Side-chain swaps in a minibinder against a fibrillin domain protein

A phenylalanine on a strand of the target stood out at this site, because both helices of the starting binder rested against it. The target was a plastid lipid-associated protein/fibrillin conserved domain-containing protein, and the binder was a 64-residue minibinder. All structures and binding effects described here were computed, and only experiments could confirm them.

Target sequence: MKLLSISCVAVVVLALQGKTPLLTTDAFSFPPVDGLRSRAKTDLIEQVTSGSSNEKILNAVKNVERYSIFTNNGGATLKNPLLPGNWLMVWTTSDSIAGKSRPKLFRTQTPPEQFLDIENGRAVNAENILGVRNSVEAMLTPQTKNQVKVDFVEFAVGPIKYKPEPNTFKGELSVTYLDEEMRISRGDKGNAFILLKESTQRKEANRIWKEWRKSNSW

Starting binder sequence: MSAALRKPLNDMAEAILDEHGDDVARLFAGLGIDADRDDQREFIRFLLESVASSPFDVRVEEEE

Modelled complex:
């Protein structure tokens, strides 16, 4: 039994009884499914920007992921028409990105980017450091309805391009939550990533990234 | 950085320096950064690790 389905039924029953605006009497118990989802997303972003521990943020991530079934295409995020396009990372558990071993001068000032071309099985990760665009092109192979295998095929450091030997660098990407604004992804080492859609969310992504870095002395 | 990734990423940074040394020198000159080869390699290695980790977990295929 899904919590969101129960909440939806309860709101309909109370509305038919003329006890709405129910949300003014107990909003946290019976808001519409879209309201519950939006609150979970807002709570997640507040945890990120206030410098909560990774454990607390991961719990908030799981709360948002529970609503994945109620978004377009349900859990089949690879077929969702919202997935293609450019995404801005606003939080991660990855030590390679968020670890303090990276010198402060070389830490990206703006969110790392991921462009997804699902139809052509292609992705590009990119970041800007000191005015240098650094990127990698990857090929994606669907594994499940929400997971791809990743094969990194070409790196670029500014204008300099380099192709590693095939099958040297691999990864996995699971898209565990997706809506018009936000994506949550998981890697095969258990890292989690929160991303926002660039086309509509660039200012918000920049704000969250900056505040997360600041609150973690990063 | 995963210990398994350190050598492959360092080898790739070395290969870039070997094959594109003049382009690397122009890149650092354009940034106004006076860096020796070891510093250039470490800068390139950091950049390679970063883009490969975002938002994927990177692994290296094992040798036979």
């Amino acid at each position: 039994m899904k919590l969101l389905s129960i909440s939806c039924v309860a709101v309909v029953v109370l509305a038919l009884q003329g006890k709405t605006p129910l949300l003014t009497t107990d909003a946290f118990s019976f808001p519409p499914v879209d309201g519950l989802r939006s609150r979970a997303k807002t709570d997640l972003i507040e945890q990120v920007t206030s410098g909560s521990s990774n454990e607390k943020i991961l719990n908030a991530v799981k709360n948002v992921e529970r609503y994945s079934i109620f978004t377009n295409n349900g859990g089949a995020t690879l077929k969702n028409p919202l997935l293609p396009g450019n995404w801005l990372m606003v939080w991660t558990t990855s030590d390679s990105i968020a670890g303090k071993s990276r010198p402060k001068l070389f830490r990206t000032q703006t969110p790392p980017e991921q462009f997804l071309d699902i139809e052509n099985g292609r992705a590009v990760n990119a970041e800007n450091i000191l005015g240098v665009r650094n990127s990698v092109e990857a090929m994606l192979t669907p594994q499940t309805k929400n997971q791809v295998k990743v094969d990194f095929v070409e790196f670029a450091v500014g204008p300099i391009k380099y192709k590693p030997e095939p099958n040297t660098f691999k990864g996995e990407l699971s898209v565990t939550y997706l809506d018009e604004e936000m994506r949550i992804s998981r890697g095969d080492k258990g890292n989690a990533f929160i991303l926002l859609k660039e086309s509509t969310q660039r200012k918000e992504a920049n704000r969250i990234w900056k505040e997360w870095r600041k609150s973690n002395s990063w | 950085m995963s210990a398994a990734l350190r050598k492959p990423l360092n080898d790739m940074a070395e290969a870039i320096l070997d094959e594109h040394g003049d382009d690397v020198a122009r890149l650092f000159a354009g940034l106004g950064i006076d860096a020796d080869r070891d510093d250039q390699r470490e800068f390139i290695r950091f950049l390679l690790e970063s883009v490969a980790s975002s938002p994927f977990d990177v692994r290296v295929e094992e040798e036979e």

That phenylalanine, Phe155, formed an aromatic patch with the target's Tyr162 and Phe169, and the binder's first helix lay across it. The second helix ran past target Phe106, Asn134 and Glu127. The binder's tail then set Phe56 among target Val150, Phe152 and Leu173 and paired its backbone with target Lys170 and Thr168. Each mutant was made from the template, meaning the best design so far, and compared with it.

Predicted affinity fell sharply with p.Glu49Ser/p.Val51Leu/p.Asp57Thr. In the second helix, Ser49 lost the hydrogen bond to target Ser96, and Leu51 lost the backbone bond to target Asn125. In the tail, Thr57 gave up much of aspartate's bonding to the target loop around Lys189, though it gained a backbone bond to Gly171. Leucine may have been too bulky, but no swap was isolated.

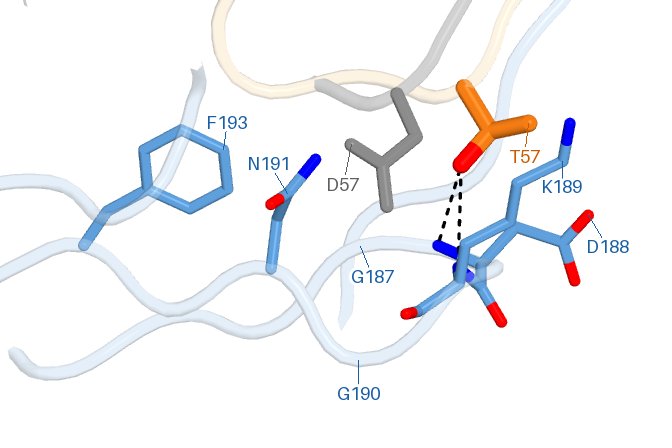
The p.Asp57Thr swap, with the old side chain gray, the new one orange and target residues, including Asp188, Lys189 and Asn191, blue. Each close-up shows one of several predicted models, with close polar atoms joined by dashes; a bond that most other predictions lack is treated as absent in the text.

The mutant p.Leu31Arg/p.Ser50Asn/p.Phe56Val was predicted to diminish binding. Arg31 traded nonpolar packing for hydrogen bonds to the target backbone, and Asn50 kept serine's bonding partners. Val56 still reached target Val150 and Phe152 but no longer Gln114, Asn125 or Leu173, so an underfilled pocket was a plausible cause.

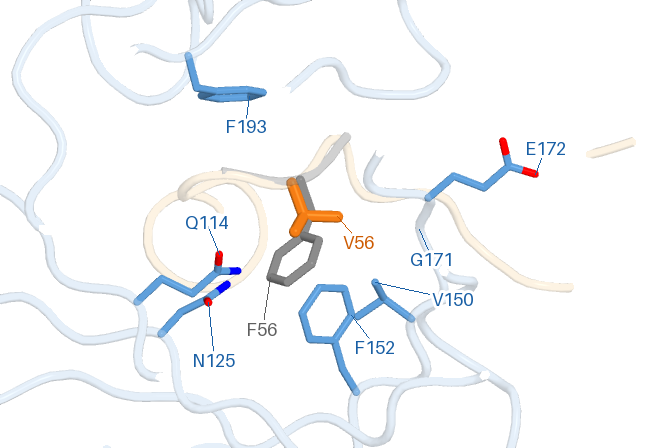
The p.Phe56Val swap among target Gln114, Asn125, Val150 and Phe152.

With p.Met12Tyr/p.Glu19Val/p.Val51Thr, predicted affinity decreased greatly. The binder could not be placed reliably, leaving its new contacts unknown. In the template, Met12 had spanned the aromatic patch, Glu19 had touched target Tyr162, and Val51 had met target Val136 and Phe155. A rigid ring at 12 or a hydroxyl at 51 might have disturbed that packing.

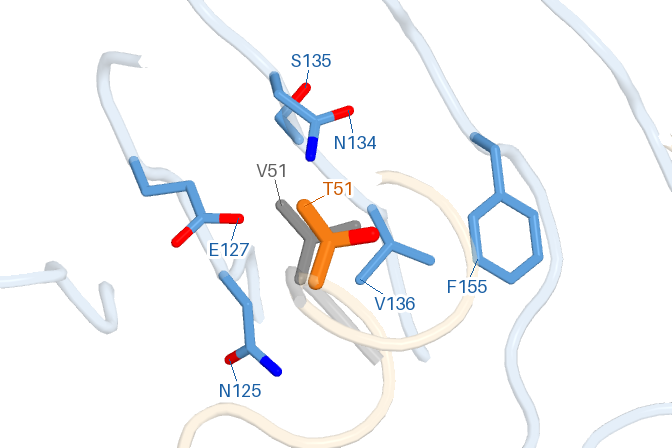
The p.Val51Thr swap with target Asn125, Val136 and Phe155.

Predicted affinity was essentially unchanged by p.Leu9Met/p.Asp57Thr, and the starting design remained the template. Met9 kept target Phe169 and added Phe155, while Thr57 lost aspartate's hydrogen bonds. Binder Glu49 also let go of target Ser96. Either these polar contacts mattered little or added packing offset their loss.

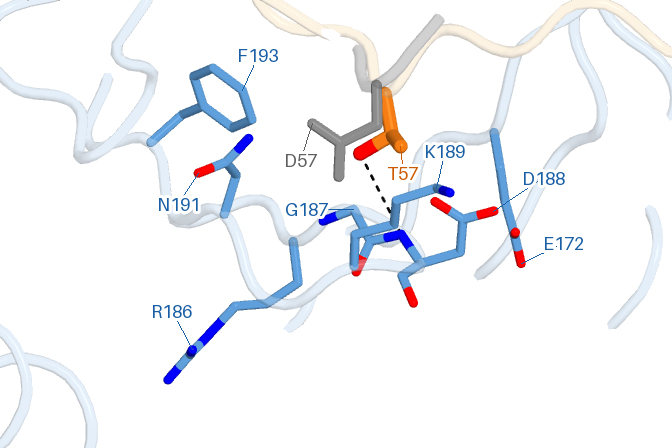
The p.Asp57Thr swap beside target Gly187, Asp188 and Asn191.

The pair p.Val51Arg/p.Arg59Ile brought a steep fall in predicted affinity. Arg51 formed a salt bridge with target Glu127 but also came near the positive charge of target Arg102. Ile59 kept the backbone pairing with target Lys170 and lost the salt bridge to Asp188. Crowding and repulsion at 51, or the missing charge at 59, could have outweighed the new attraction.

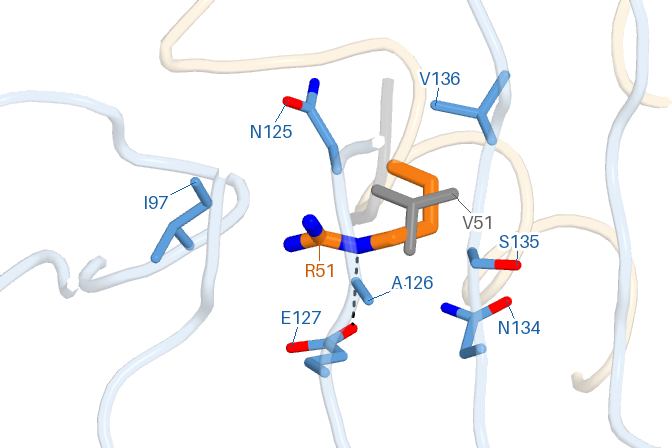
The p.Val51Arg swap near target Glu127, Asn134 and Val136.

Predicted affinity dropped a long way for p.Met12Phe/p.Val58Ser, and no dependable model of the complex emerged. Val58 had rested on target Phe152 and Phe169, nonpolar rings that serine would cover poorly. Phenylalanine at 12 may also have lacked the flexibility that let methionine settle into the aromatic patch.

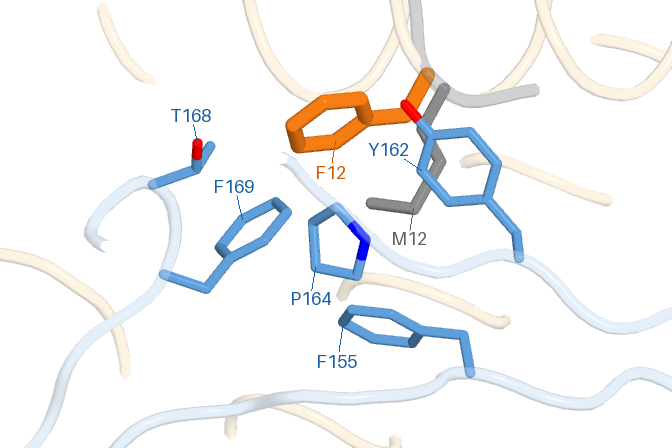
The p.Met12Phe swap with target Phe155, Tyr162 and Phe169.

Predicted affinity rose with p.Phe46Ile/p.Pro55Asn/p.Glu61Ser, which became the template. In the second helix, Ile46 touched target Arg102 and Phe106 as well as Pro103. In the tail, Asn55 stayed against target Gln114 and Leu195, and Ser61 added a hydrogen bond to the backbone of target Asn167. Broader packing, the added bond or release from proline's constraint could each have helped.

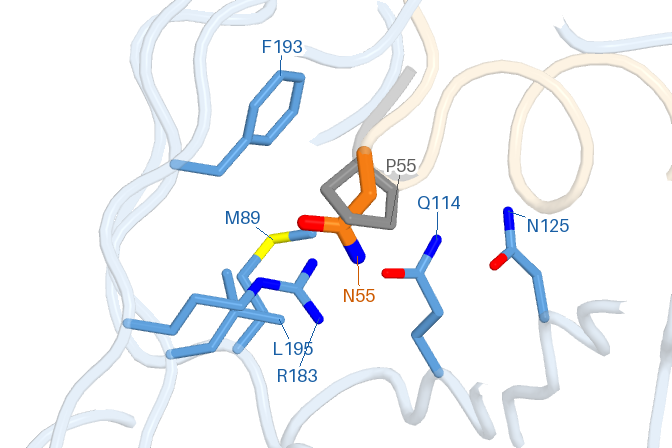
The p.Pro55Asn swap near target Gln114, Phe193 and Leu195.

For p.Leu27Gln/p.Leu47Arg/p.Leu48Gln, predicted affinity decreased. The glutamines bonded to the target backbone at Val157 and Ala156, but position 27 left target Val132 and position 47 left Ile129. Binder Val51 also slipped off target Phe155. The new hydrogen bonds apparently did not repay the cost of making this face polar.

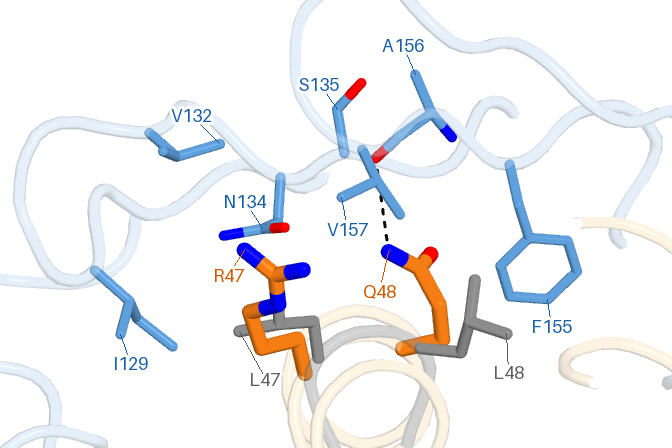
The p.Leu47Arg/p.Leu48Gln swaps facing target Ile129, Asn134, Phe155 and Val157.

The combination p.Leu9Ile/p.Met12Glu/p.Ser50Asp was predicted to diminish binding severely. It gave no trustworthy placement, so only the old contacts offered clues. Leu9 and Met12 had lain on the aromatic patch, where a charge would be costly to bury. Ser50 had bonded to target Arg102 and Glu127, and the latter might repel aspartate.

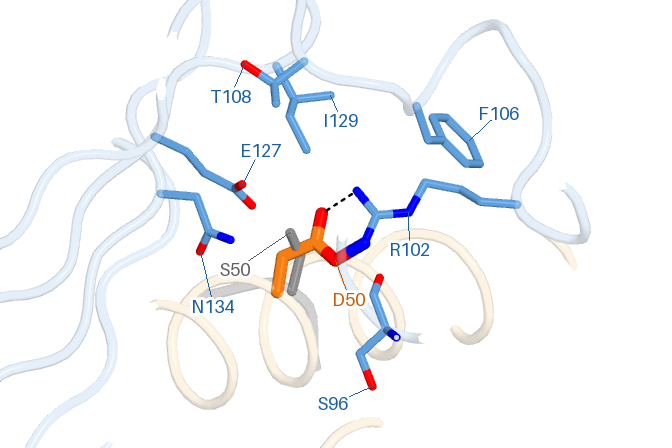
The p.Ser50Asp swap with target Arg102 and Glu127.

Predicted affinity fell with p.Asp23Met/p.Leu47Lys/p.Ser61Ala. Met23 added contact with target Pro159, while Ala61 lost the hydrogen bond to Asn167. Lys47 kept leucine's neighbours but brought a charge beside the target's nonpolar Ile129. That charge or the missing hydroxyl at 61 may have been responsible.

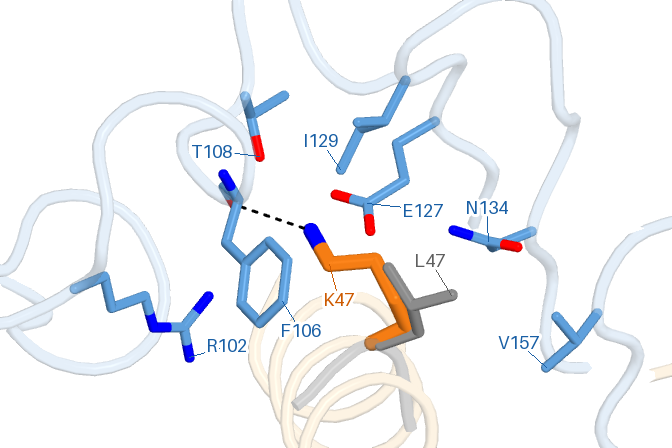
The p.Leu47Lys swap near target Arg102, Ile129 and Asn134.

The mutant p.Leu31Gln/p.Phe43Val left predicted affinity about level and was not kept. Gln31 lay against target Leu130 and Val132, and Val43 retained Phe106 while losing Leu130. Neither position seemed to require a large hydrophobic side chain.

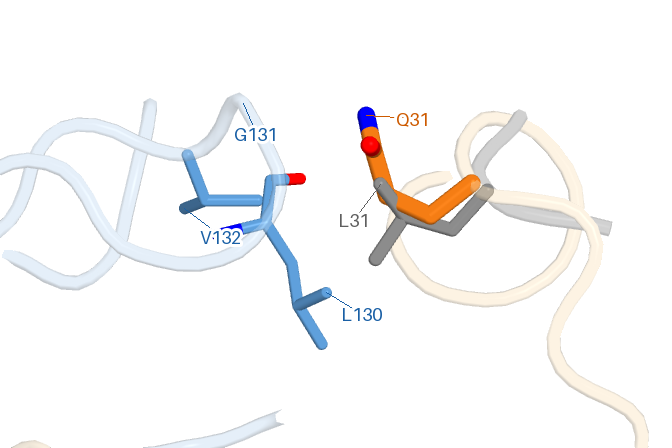
The p.Leu31Gln swap beside target Leu130, Gly131 and Val132.

A decrease in predicted affinity followed p.Leu5Tyr/p.Asn55Leu. Tyr5 gained a hydrogen bond to target Lys189, which leucine had only grazed. Leu55 kept target Gln114 and exchanged Leu195 for Asn125. Elsewhere, binder Glu19 and Arg59 lost packing against target Tyr162 and Lys170, respectively. These contacts pointed to no clear cause.

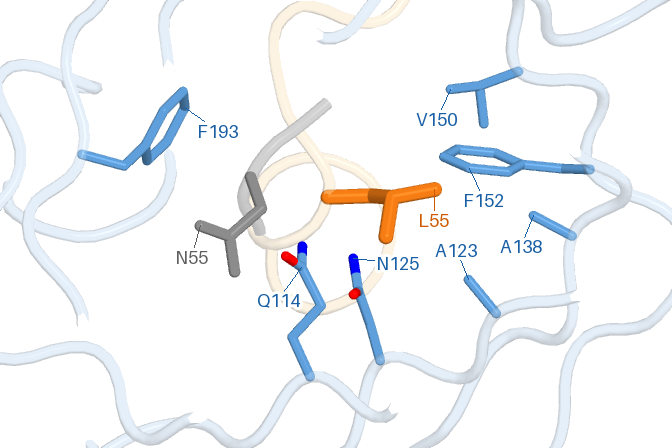
The p.Asn55Leu swap near target Gln114, Asn125 and Phe193.

Predicted affinity held steady with p.Phe43Leu/p.Ile46Glu, so the template stayed. Leu43 still met target Phe106, while Glu46 only brushed Arg102 and Pro103. Binder Asn55 gained a hydrogen bond to target Arg183. The packing of Ile46 therefore looked dispensable, at least in this combination.

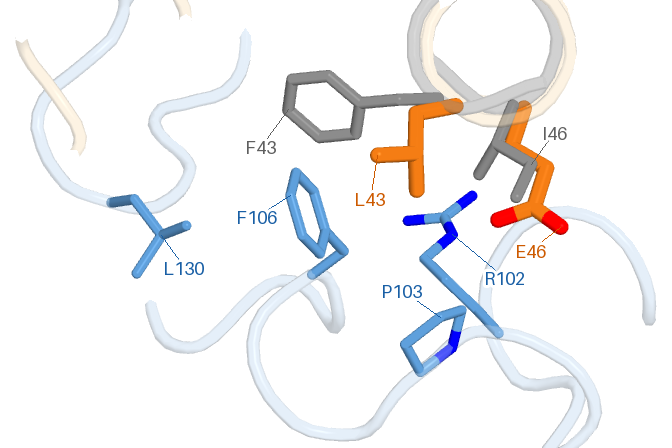
The p.Phe43Leu/p.Ile46Glu swaps with target Arg102, Pro103 and Phe106.

The swaps p.Leu27Pro/p.Ile33Val/p.Leu47Val were predicted to diminish binding. Val47 kept target Asn134 but lost Ile129, and Val33, in the connecting loop, made no lasting contact. Pro27 still touched target Val132, yet Glu19, Val24 and Leu31 along the same binder helix all lost contacts. Proline lacks the backbone hydrogen that a helix uses for bonding and may have distorted it.

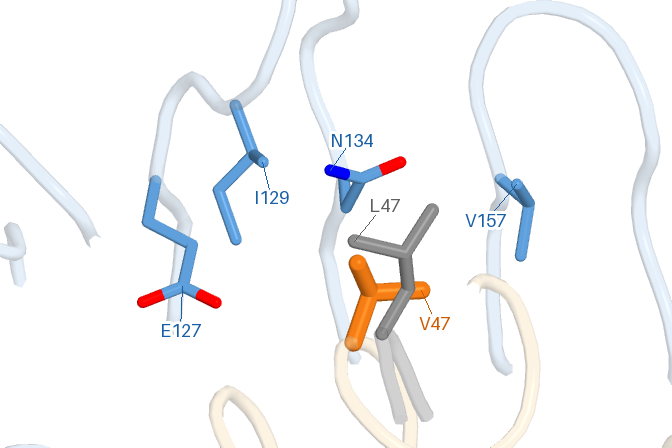
The p.Leu47Val swap among target Glu127, Ile129, Asn134 and Val157.

With p.Pro8Ala/p.Leu47Val, predicted affinity increased, and both swaps entered the template. Ala8 stayed on target Phe169, which binder Leu5 now joined, and binder Asn55 bonded to target Arg183. Val47 again touched only Asn134. Removing proline may have seated the first helix better, although neither swap was tested alone. The result also suggested that Val47 had not driven the preceding fall.

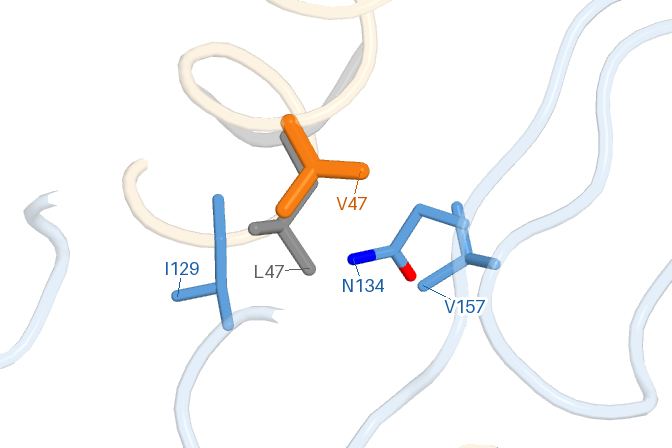
The p.Leu47Val swap beside target Ile129, Asn134 and Val157.

Predicted affinity hardly moved for p.Leu31Val/p.Phe43Leu/p.Glu49Asp, which was set aside. Position 31 shifted from target Val132 to Leu130, Leu43 kept Phe106, and Asp49 preserved the hydrogen bond to Ser96. Smaller side chains of similar chemistry appeared sufficient.

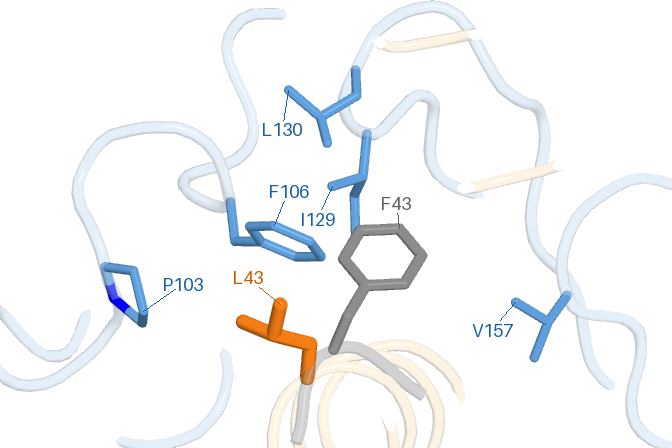
The p.Phe43Leu swap near target Phe106, Ile129 and Leu130.

The mutant p.Asn10Thr/p.Ala15Gly/p.Val60Ser roughly matched the template in predicted affinity and did not replace it. Position 10 had no stable target contact before or after. Gly15 only skimmed target Tyr162, and Ser60 left Phe169. A new hydrogen bond from binder His20 to the backbone of target Lys161 may have compensated.

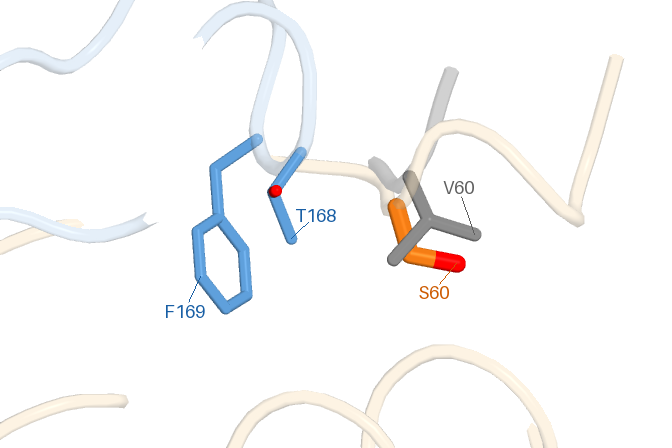
The p.Val60Ser swap beside target Thr168 and Phe169.

No clear change in predicted affinity came from p.Met12Ala/p.Phe43Leu/p.Asn55Ser, and the template stood. Ala12 kept target Tyr162 and Phe169 but lost Phe155 and Pro164. Leu43 stayed on target Phe106, and Ser55 retained only Gln114. Methionine's reach thus seemed optional, and any harm from earlier swaps at 12 more likely came from bulk or charge.

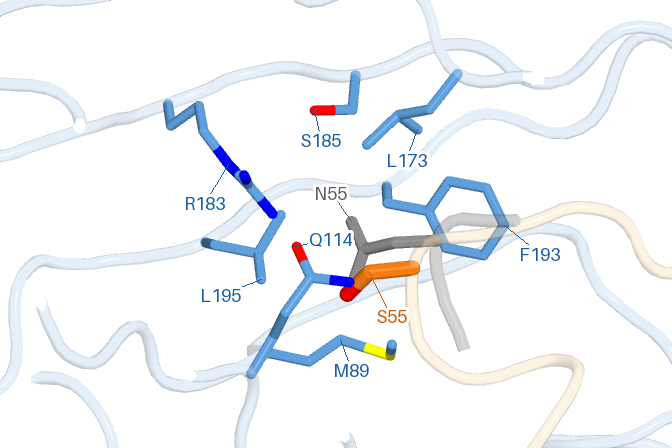
The p.Asn55Ser swap near target Gln114, Arg183, Phe193 and Leu195.

The best design overall carried p.Pro8Ala/p.Phe46Ile/p.Leu47Val/p.Pro55Asn/p.Glu61Ser. Its predicted affinity was far above that of the starting binder, and its interface was modelled with confidence.

Final binder sequence: MSAALRKALNDMAEAILDEHGDDVARLFAGLGIDADRDDQREFIRIVLESVASSNFDVRVSEEE

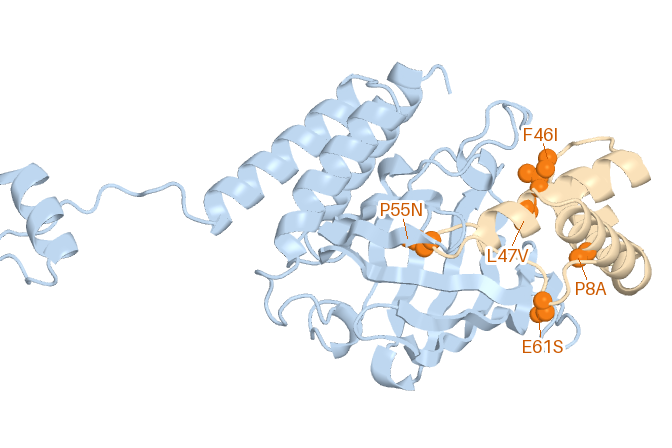
The whole final complex, with the target pale blue, the binder pale orange and side chains that differ from the start as orange spheres.

Taken together, the predictions favored a first helix that laid nonpolar side chains at 5, 8, 9, 12 and 16 across the target's aromatic patch, with methionine or alanine at 12. In the second helix they favored valine at 47, leucine at 48, serine at 50 to bond with target Arg102 and Glu127, and valine at 51 against target Val136 and Phe155. Every mutant that replaced Val51 lost heavily in predicted affinity, though always alongside other swaps. In the tail, the favored design filled the pocket with Phe56, covered target Phe152 and Phe169 with Val58, paired Arg59 with target Asp188, and had small polar residues at 55 and 61.

The predictions argued against rings or a negative charge at binder position 12, positive charges at 47, proline in the first helix, and polar replacements at 27, 48 and 58, all as inferences from combined swaps. Binder positions 31, 43, 46 and 60 accepted quite different side chains with little predicted effect and appeared to offer the most freedom.